# Fitting a nanobody to the ribonuclease P protein

How do you grip a surface that is both oily and highly charged? The target, the protein component of ribonuclease P from Bacillota, exposes nonpolar side chains on a β-sheet and an adjoining helix, with lysines and arginines around the edges. A binder has to cover the nonpolar parts while leaving nearby charges either paired or in water.

Target sequence: MTFIKGLRLNKEFAEVYNKGGSVVNRFLVLYYLPKDQEYTRVGFSVGKKFGNAVKRNRMKRILREICRLHMKQINKGFNCIIIARPRGAGENYQTIEKSFLKLADKARLLRKEMLDCEIPSDSGDPVLS

Starting nanobody (VHH): QVQLVESGGGLVQAGGSLRLSCAASGYTDDIPVMGWFRQAPGKEREGVAAMFIFADVTLYADSVKGRFTISRDKGKNTVYLQMDSLKPEDTATYYCAAEAITEDYRLERHWGQGTQVTVSS

Predicted structure:
């Protein structure tokens, strides 16, 4: 189940803002609210103090890609709002990725209990580009 | 230090309108969200409307949707709540709230002192 949906509905943002928890670090702010649902929804906010439209859209793309690539690590059953702070302008993907993962861990959004058994495989896997 | 000052409350008959305003002052670099809460006597404070300043998203509680409109003045740090078709159950103290980020990476919610809205039959 894909969990990458825009958190854009008035009701969902209002619940997260009014009832949810929050954490912040150097580059990001995260609001989060547990929900009785089988998916997690994520909204992104990159304001005009961050930069011009090109810089803002680049940061939104970075955040969406981070969430997409780490969706197996993100717990289901949350509505989240992620806000990029202006001081993150100019930072590369890897820096923002580390910031996101640390912040998500601080909010207990990361699945700590990934499968402990690794499937031994010497066969080549498809390479994704 | 961020300060929030509400105004515009008062007594109005059911069906009437009021416009609340909230002026933010003090030094802040980031205010990702501003909004309105309300609290009636003997009840918990509840969210009414919110604006995510940088996402062009406005949010409303179901009880006020279609009757209340949140907006802001782009040239000022002022947020408004237009309240139309008021009902007695809208009677409450209305509080402006803002989420601001401090220089030491703390998220602080700031509250105004509140403004009374009383809707009579």
């Amino acid at each position: 189940m894909t969990f990458i949906k825009g958190l854009r509905l008035n009701k969902e943002f209002a619940e997260v803002y009014n009832k949810g928890g929050s954490v912040v670090n150097r580059f990001l702010v995260l609001y989060y609210l547990p929900k009785d649902q089988e998916y997690t929804r994520v909204g992104f906010s990159v304001g005009k103090k961050f930069g011009n439209a090109v810089k803002r859209n680049r940061m939104k793309r970075i955040l969406r890609e981070i969430c997409r690539l780490h969706m197996k690590q993100i717990n289901k059953g949350f509505n989240c709002i992620i806000i990029a702070r202006p001081r993150g302008a100019g930072e590369n993907y890897q820096t923002i990725e580390k910031s996101f993962l640390k912040l998500a861990d601080k909010a207990r959004l990361l699945r700590k209990e990934m499968l402990d058994c690794e499937i031994p495989s010497d066969s080549g896997d498809p390479v994704l580009s | 230090q961020v300060q929030l000052v509400e105004s515009g409350g008062g007594l109005v008959q059911a069906g009437g309108s009021l416009r609340l305003s909230c002026a933010a002052s003090g030094y802040t670099d980031d205010i990702p969200v501003m909004g309105w809460f309300r609290q009636a006597p003997g009840k918990e404070r509840e969210g009414v409307a919110a604006m995510f300043i940088f996402a062009d998203v406005t949010l409303y509680a179901d009880s006020v949707k279609g009757r209340f409109t949140i907006s802001r003045d782009k040239g000022k740090n002022t947020v408004y709540l237009q309240m139309d078709s008021l009902k007695p159950e809208d009677t409450a103290t209305y509080y402006c709230a803002a989420e601001a980020i401090t220089e030491d990476y703390r998220l602080e919610r700031h509250w105004g002192q509140g403004t009374q809205v009383t809707v009579s039959s």

Every structure and effect on binding here is a computed estimate, and none has been measured. Numbering runs sequentially along each chain, without an antibody numbering scheme. Each candidate is made from, and compared with, the best design so far, called the parent.

## 1. T102I

T102I comes out about level with the parent in predicted binding. Neither threonine nor isoleucine at this CDR3 position keeps hold of the target, so the added nonpolar surface has nothing to cover.

Elsewhere, binder Asp104 gains salt bridges to target Arg85 and Arg87, while binder Phe52 loses target Phe13 and binder Tyr105 loses target Asn25 and Arg26. These shifts may cancel, and the change is not kept.

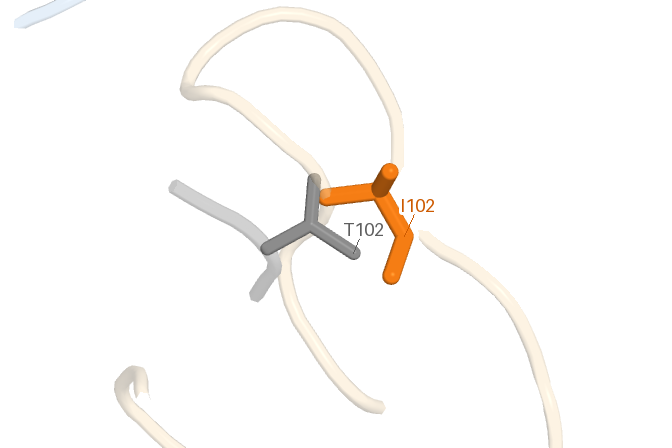
T102I, with the old side chain in gray and the new one in orange; target residues, blue in close-ups, are too distant to appear here. Here and below, any dashes link polar atoms that lie close in one sampled model; the discussion ignores those that don't recur across predictions.

## 2. T28P

After T28P, the binder is expected to show much the same affinity as the parent. Thr28 in CDR1 only grazes target Lys49, and proline makes no lasting contact.

CDR2 picks up contacts with target Tyr31, Ser45 and Ile83, but they bring no clear benefit. Thr28 stays.

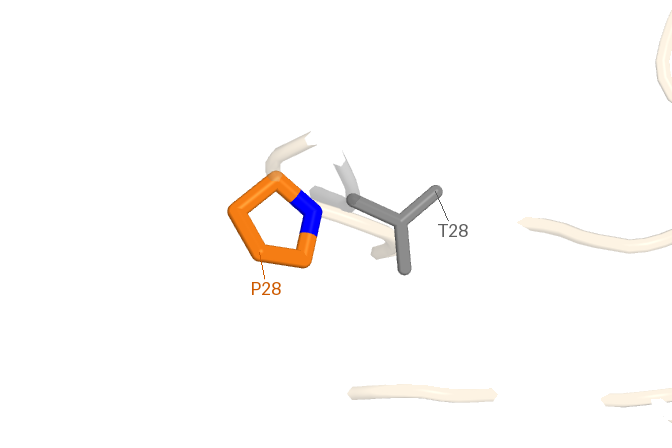
T28P, with the old binder laid onto the new pose and no target residue close enough to draw.

## 3. Y105D + L107F

Against the target, Y105D + L107F is predicted to perform worse than the parent. In the parent's CDR3, Tyr105 lies against target Asn25 and Arg26, and Leu107 rests on target Val29 and Tyr31. The candidate has no reliable placement, so its new contacts cannot be read.

Aspartate might seem a natural partner for arginine, but it gives up the broad face of a ring. This pair alone cannot tell us which change is responsible, and it is dropped.

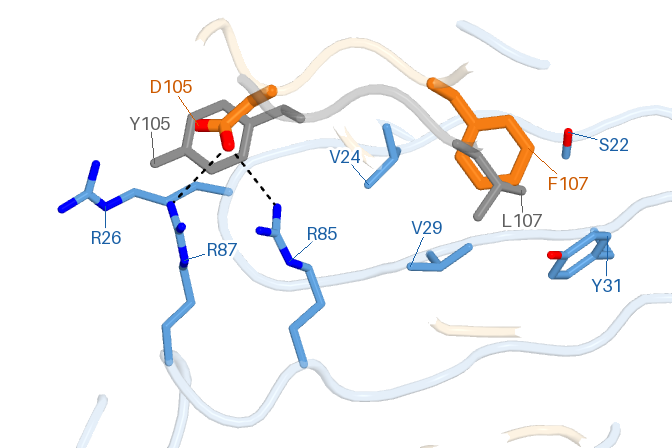
Y105D + L107F, with target Ser22, Val24, Arg26, Val29, Tyr31, Arg85 and Arg87.

## 4. L107F

L107F alone appears favorable to predicted binding. Where leucine touches target Val29 and Tyr31, phenylalanine lies over Ser22 and Val24 on the neighboring strand. A flat, nonpolar ring plausibly suits this exposed stretch of sheet.

The pose shifts too. Binder Ala55 gains a backbone hydrogen bond to target Ser45 and a contact with Ile83, binder Asp56 meets target Gly47, and binder Glu99 slips off target Tyr17.

This candidate becomes the parent. It differs from the previous candidate only at position 105, which points to Y105D as the cause of that loss.

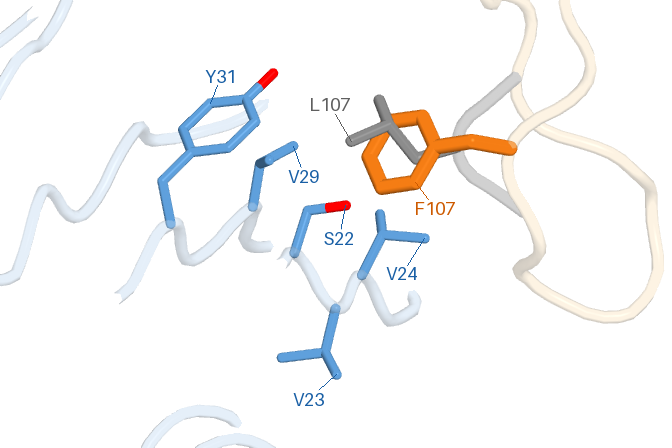
L107F, with target Ser22, Val23, Val24, Val29 and Tyr31.

## 5. E103D

In the model, E103D leaves binding essentially as it is. This CDR3 side chain keeps its charge and loses a methylene, and neither version engages the target steadily. The parent keeps Glu103.

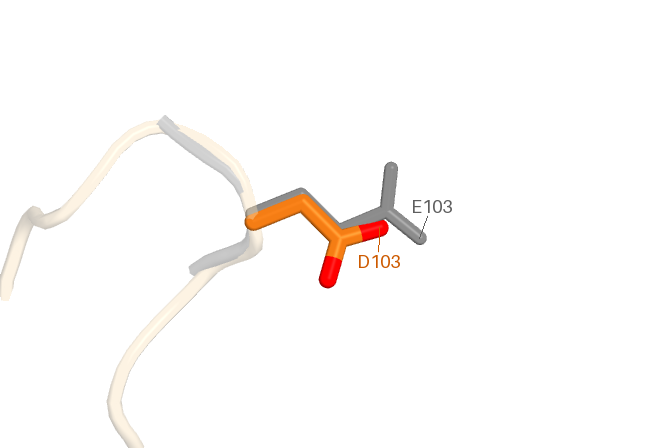
E103D, with no target residue near enough to be drawn.

## 6. F107Y

F107Y is a large predicted step back from the parent. Binder Phe107 covers target Ser22 and Val24, whereas the tyrosine version cannot be placed with confidence.

The only addition is a hydroxyl. It may crowd the sheet, or be shielded from water without finding a hydrogen-bond partner, although both explanations are inferences. Phe107 stays.

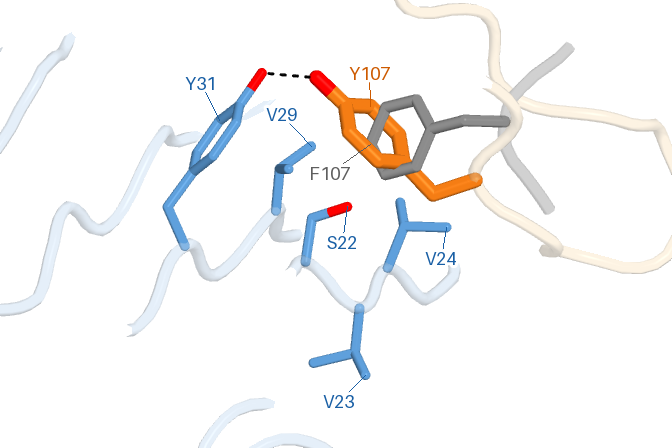
F107Y, with target Ser22, Val23, Val24, Val29 and Tyr31.

## 7. F54L + Y105R

After F54L + Y105R, expected affinity falls far below the parent's. Phe54 in CDR2 makes a backbone-to-backbone hydrogen bond with target Gly47 and leans against Lys49, Arg85 and Pro86. Binder Tyr105 covers target Val24, Asn25 and Arg26.

No dependable pose emerges. Aromatic faces sit well against proline and arginine, and this pair removes both rings while adding positive charge near target Arg26. Either change could be responsible, and neither is kept.

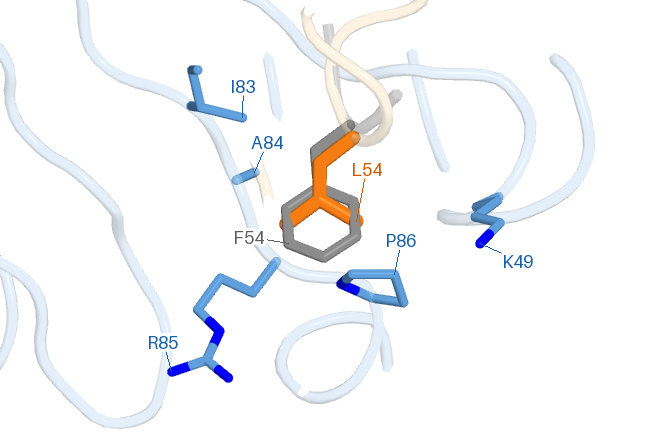
F54L, with target Lys49, Ile83, Ala84, Arg85 and Pro86.

## 8. I101V

The I101V variant is computed to perform far worse than the parent. Ile101 in CDR3 touches both target Val24 and Arg85, and with valine the model cannot settle on a binding mode.

Valine is also nonpolar and β-branched, but one carbon smaller. Isoleucine's extra reach is probably needed to span that gap, so it stays.

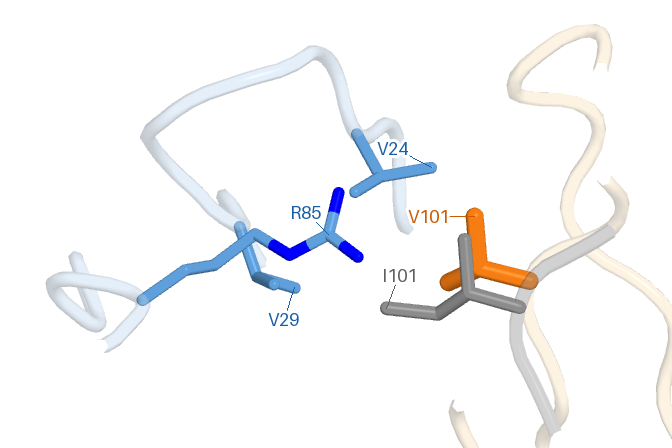
I101V, with target Val24, Val29 and Arg85.

## 9. D56N + F107H

D56N + F107H looks strongly unfavorable to predicted binding. Asp56 in CDR2 lies along target Gly47 and Lys48 and hydrogen-bonds to the Lys48 backbone, while binder Phe107 covers target Ser22 and Val24. The candidate's placement is uncertain.

Asparagine removes a negative charge beside a basic loop, and histidine brings a smaller, polar ring to the sheet. The latter echoes the tyrosine result, but the effects cannot be separated. Both changes are dropped.

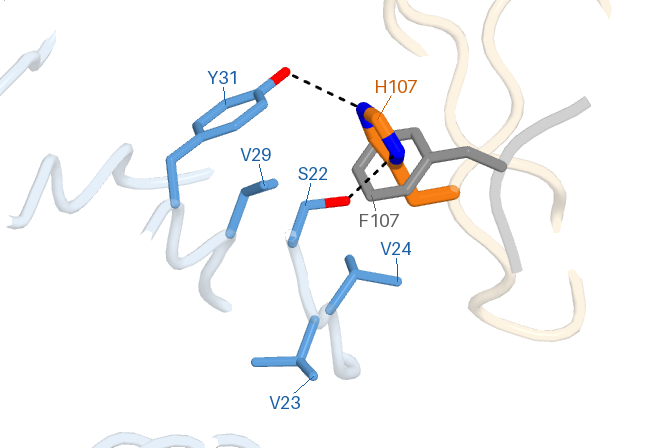
F107H, with target Ser22, Val23, Val24, Val29 and Tyr31.

## 10. I53V + D56I

I53V + D56I sharply weakens modelled binding. In the parent's CDR2, Ile53 only brushes target Lys49, while Asp56 hydrogen-bonds to the backbone of target Lys48. The candidate yields no trustworthy pose.

An isoleucine side chain cannot make that bond, so D56I is the likelier cause. However, binder Ile53 could be supporting the loop's shape. The parent stands.

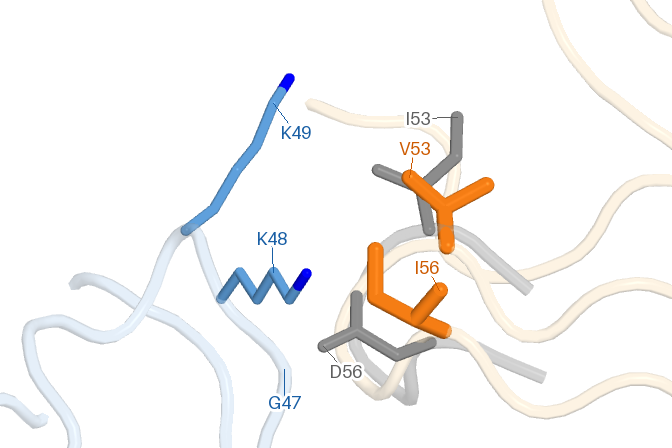
I53V + D56I, with target Gly47, Lys48 and Lys49.

## 11. F52W + F54H

F52W + F54H is a major predicted regression from the parent. Binder Phe52 nestles against target Phe13 and Tyr17, and binder Phe54 sits by target Gly47, Lys49, Arg85 and Pro86. The model finds no convincing arrangement for the pair.

Tryptophan may be too bulky, or histidine too small and polar. Keeping both positions aromatic is apparently not enough, and the phenylalanines stay.

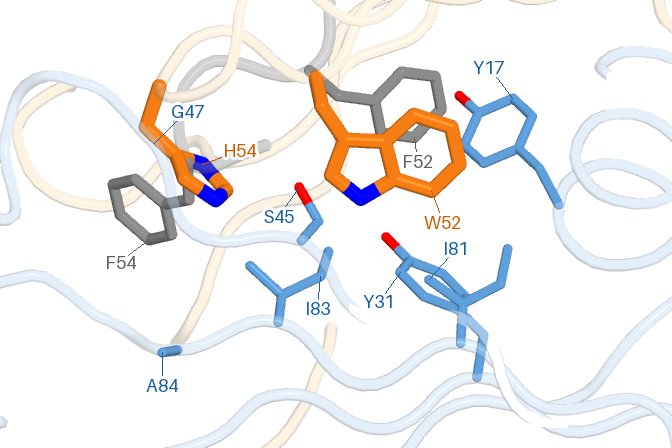
F52W + F54H, with target Tyr17, Tyr31, Ser45, Gly47, Ile81, Ile83 and Ala84.

## 12. V57T + E99K

After V57T + E99K, the binder is expected to gain affinity over the parent. In CDR2, Val57 touches target Phe13, whereas the similarly shaped but more polar Thr57 meets Tyr17. In CDR3, Glu99 only skims target Tyr17, whereas Lys99 hydrogen-bonds to the backbone of Asp125 in the target's C-terminal tail. That stretch is acidic, which may suit lysine even though the target is basic overall.

The pose moves as well. Binder Leu59 gains target Tyr17 and Asn18, the backbone of binder Tyr105 bonds to target Lys106, and binder Phe52 leaves target Phe13. Neither change can be credited alone, and both go into the new parent.

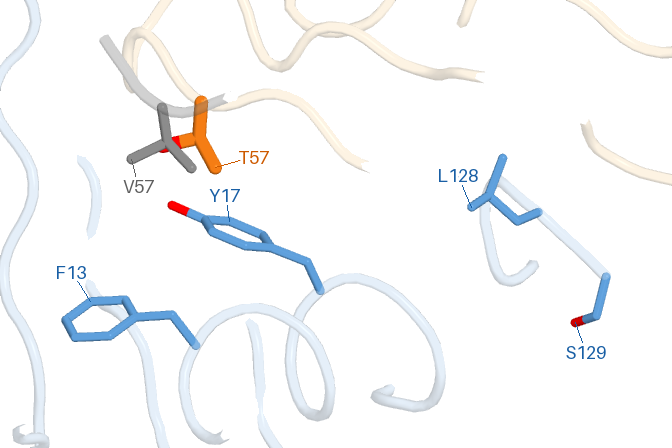
V57T, with target Phe13, Tyr17, Leu128 and Ser129.

## 13. Y105W

Against the target, Y105W is predicted to do worse than the parent. Binder Trp105 keeps the contacts with target Asn25 and Arg26 and the backbone hydrogen bond to Lys106, but loses the contact with Val24.

The larger ring presumably fits this edge of the sheet less closely. Tyr105 stays.

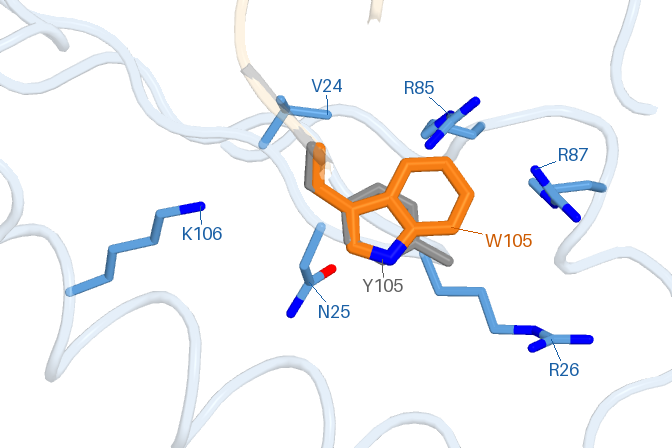
Y105W, with target Val24, Asn25, Arg26, Arg85, Arg87 and Lys106.

## 14. A55M + I101W

A55M + I101W appears highly unfavorable to computed binding. Binder Ala55 sits against target Ile83 with its backbone bonded to Ser45, and binder Ile101 spans target Val24 and Arg85. The candidate cannot be positioned reliably.

Both replacements are much larger, so crowding at either spot could push the binder off the sheet. Neither is carried forward.

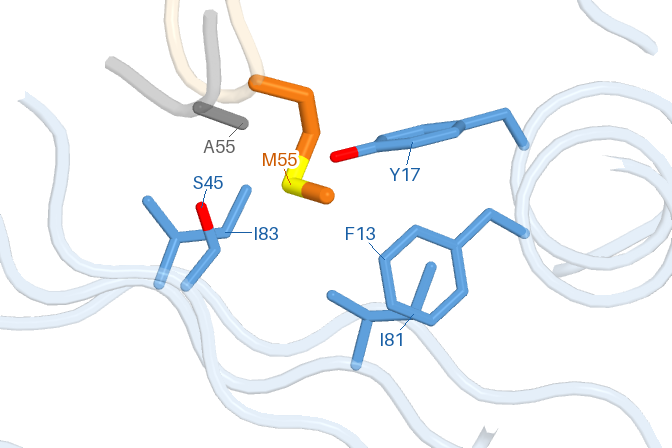
A55M, with target Phe13, Tyr17, Ser45, Ile81 and Ile83.

## 15. Y105F + F107L

Y105F + F107L greatly weakens predicted binding. In the parent, Tyr105 covers target Val24, Asn25 and Arg26, and Phe107 runs along target Ser22, Val23 and Val24. The candidate has no credible pose.

Restoring leucine undoes an earlier gain and probably contributes, so the result does not show whether the hydroxyl of binder Tyr105 matters. The parent is retained.

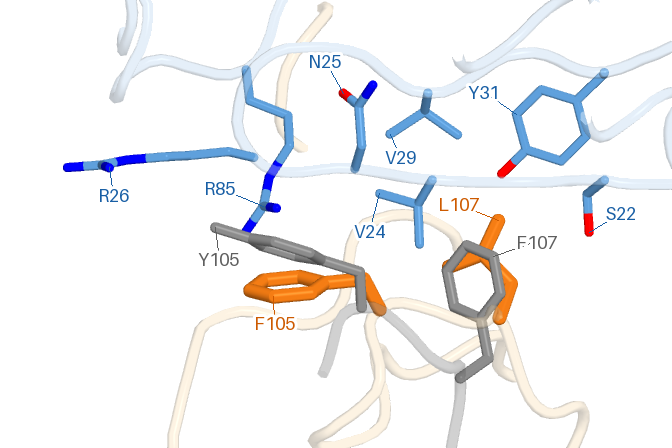
Y105F + F107L, with target Ser22, Val24, Asn25, Arg26, Val29, Tyr31 and Arg85.

## What this target wants from a binder

The best design is candidate 12, carrying V57T + E99K + L107F. Its predicted binding is far better than the starting nanobody's, though the modelled interface is only moderately certain.

Final sequence: QVQLVESGGGLVQAGGSLRLSCAASGYTDDIPVMGWFRQAPGKEREGVAAMFIFADTTLYADSVKGRFTISRDKGKNTVYLQMDSLKPEDTATYYCAAKAITEDYRFERHWGQGTQVTVSS

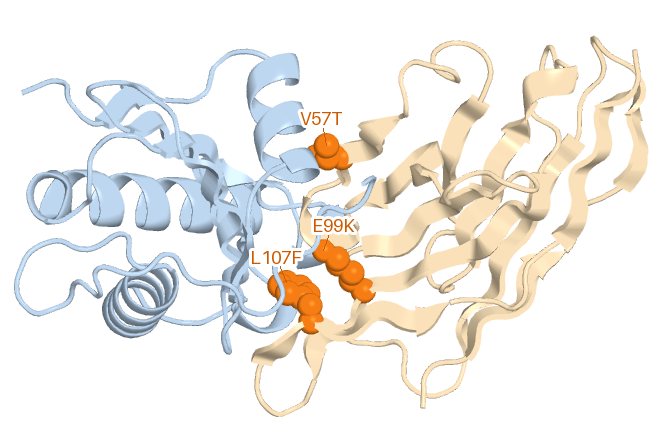
The final complex, with the target in pale blue, the binder in pale orange and side chains that differ from the start as orange spheres.

The predictions favor close-fitting CDR3 side chains around target Val24: phenylalanine at 107, isoleucine at 101 and tyrosine at 105. Single changes support each of these choices. Binder Lys99, reaching the target's tail, and Thr57, against target Tyr17, are favored as a pair.

The case for the rest of CDR2 comes from contacts and paired changes, so it is less firm. It favors phenylalanine at 52 by target Tyr17 and Tyr31, phenylalanine at 54 by Arg85 and Pro86, a small alanine at 55 by Ser45 and Ile83, and aspartate at 56 by the Lys48 backbone. Binder Asp30 also pairs with target Arg85, and binder Leu59 rests on the helix, though neither is varied.

The changes tried at binder positions 28, 102 and 103, which have little or no contact, offer no predicted gain. The predictions argue against adding a hydroxyl at 107, shortening 101, or replacing Tyr105 with aspartate or tryptophan. In these models, even a one-atom difference at a contact position can be costly.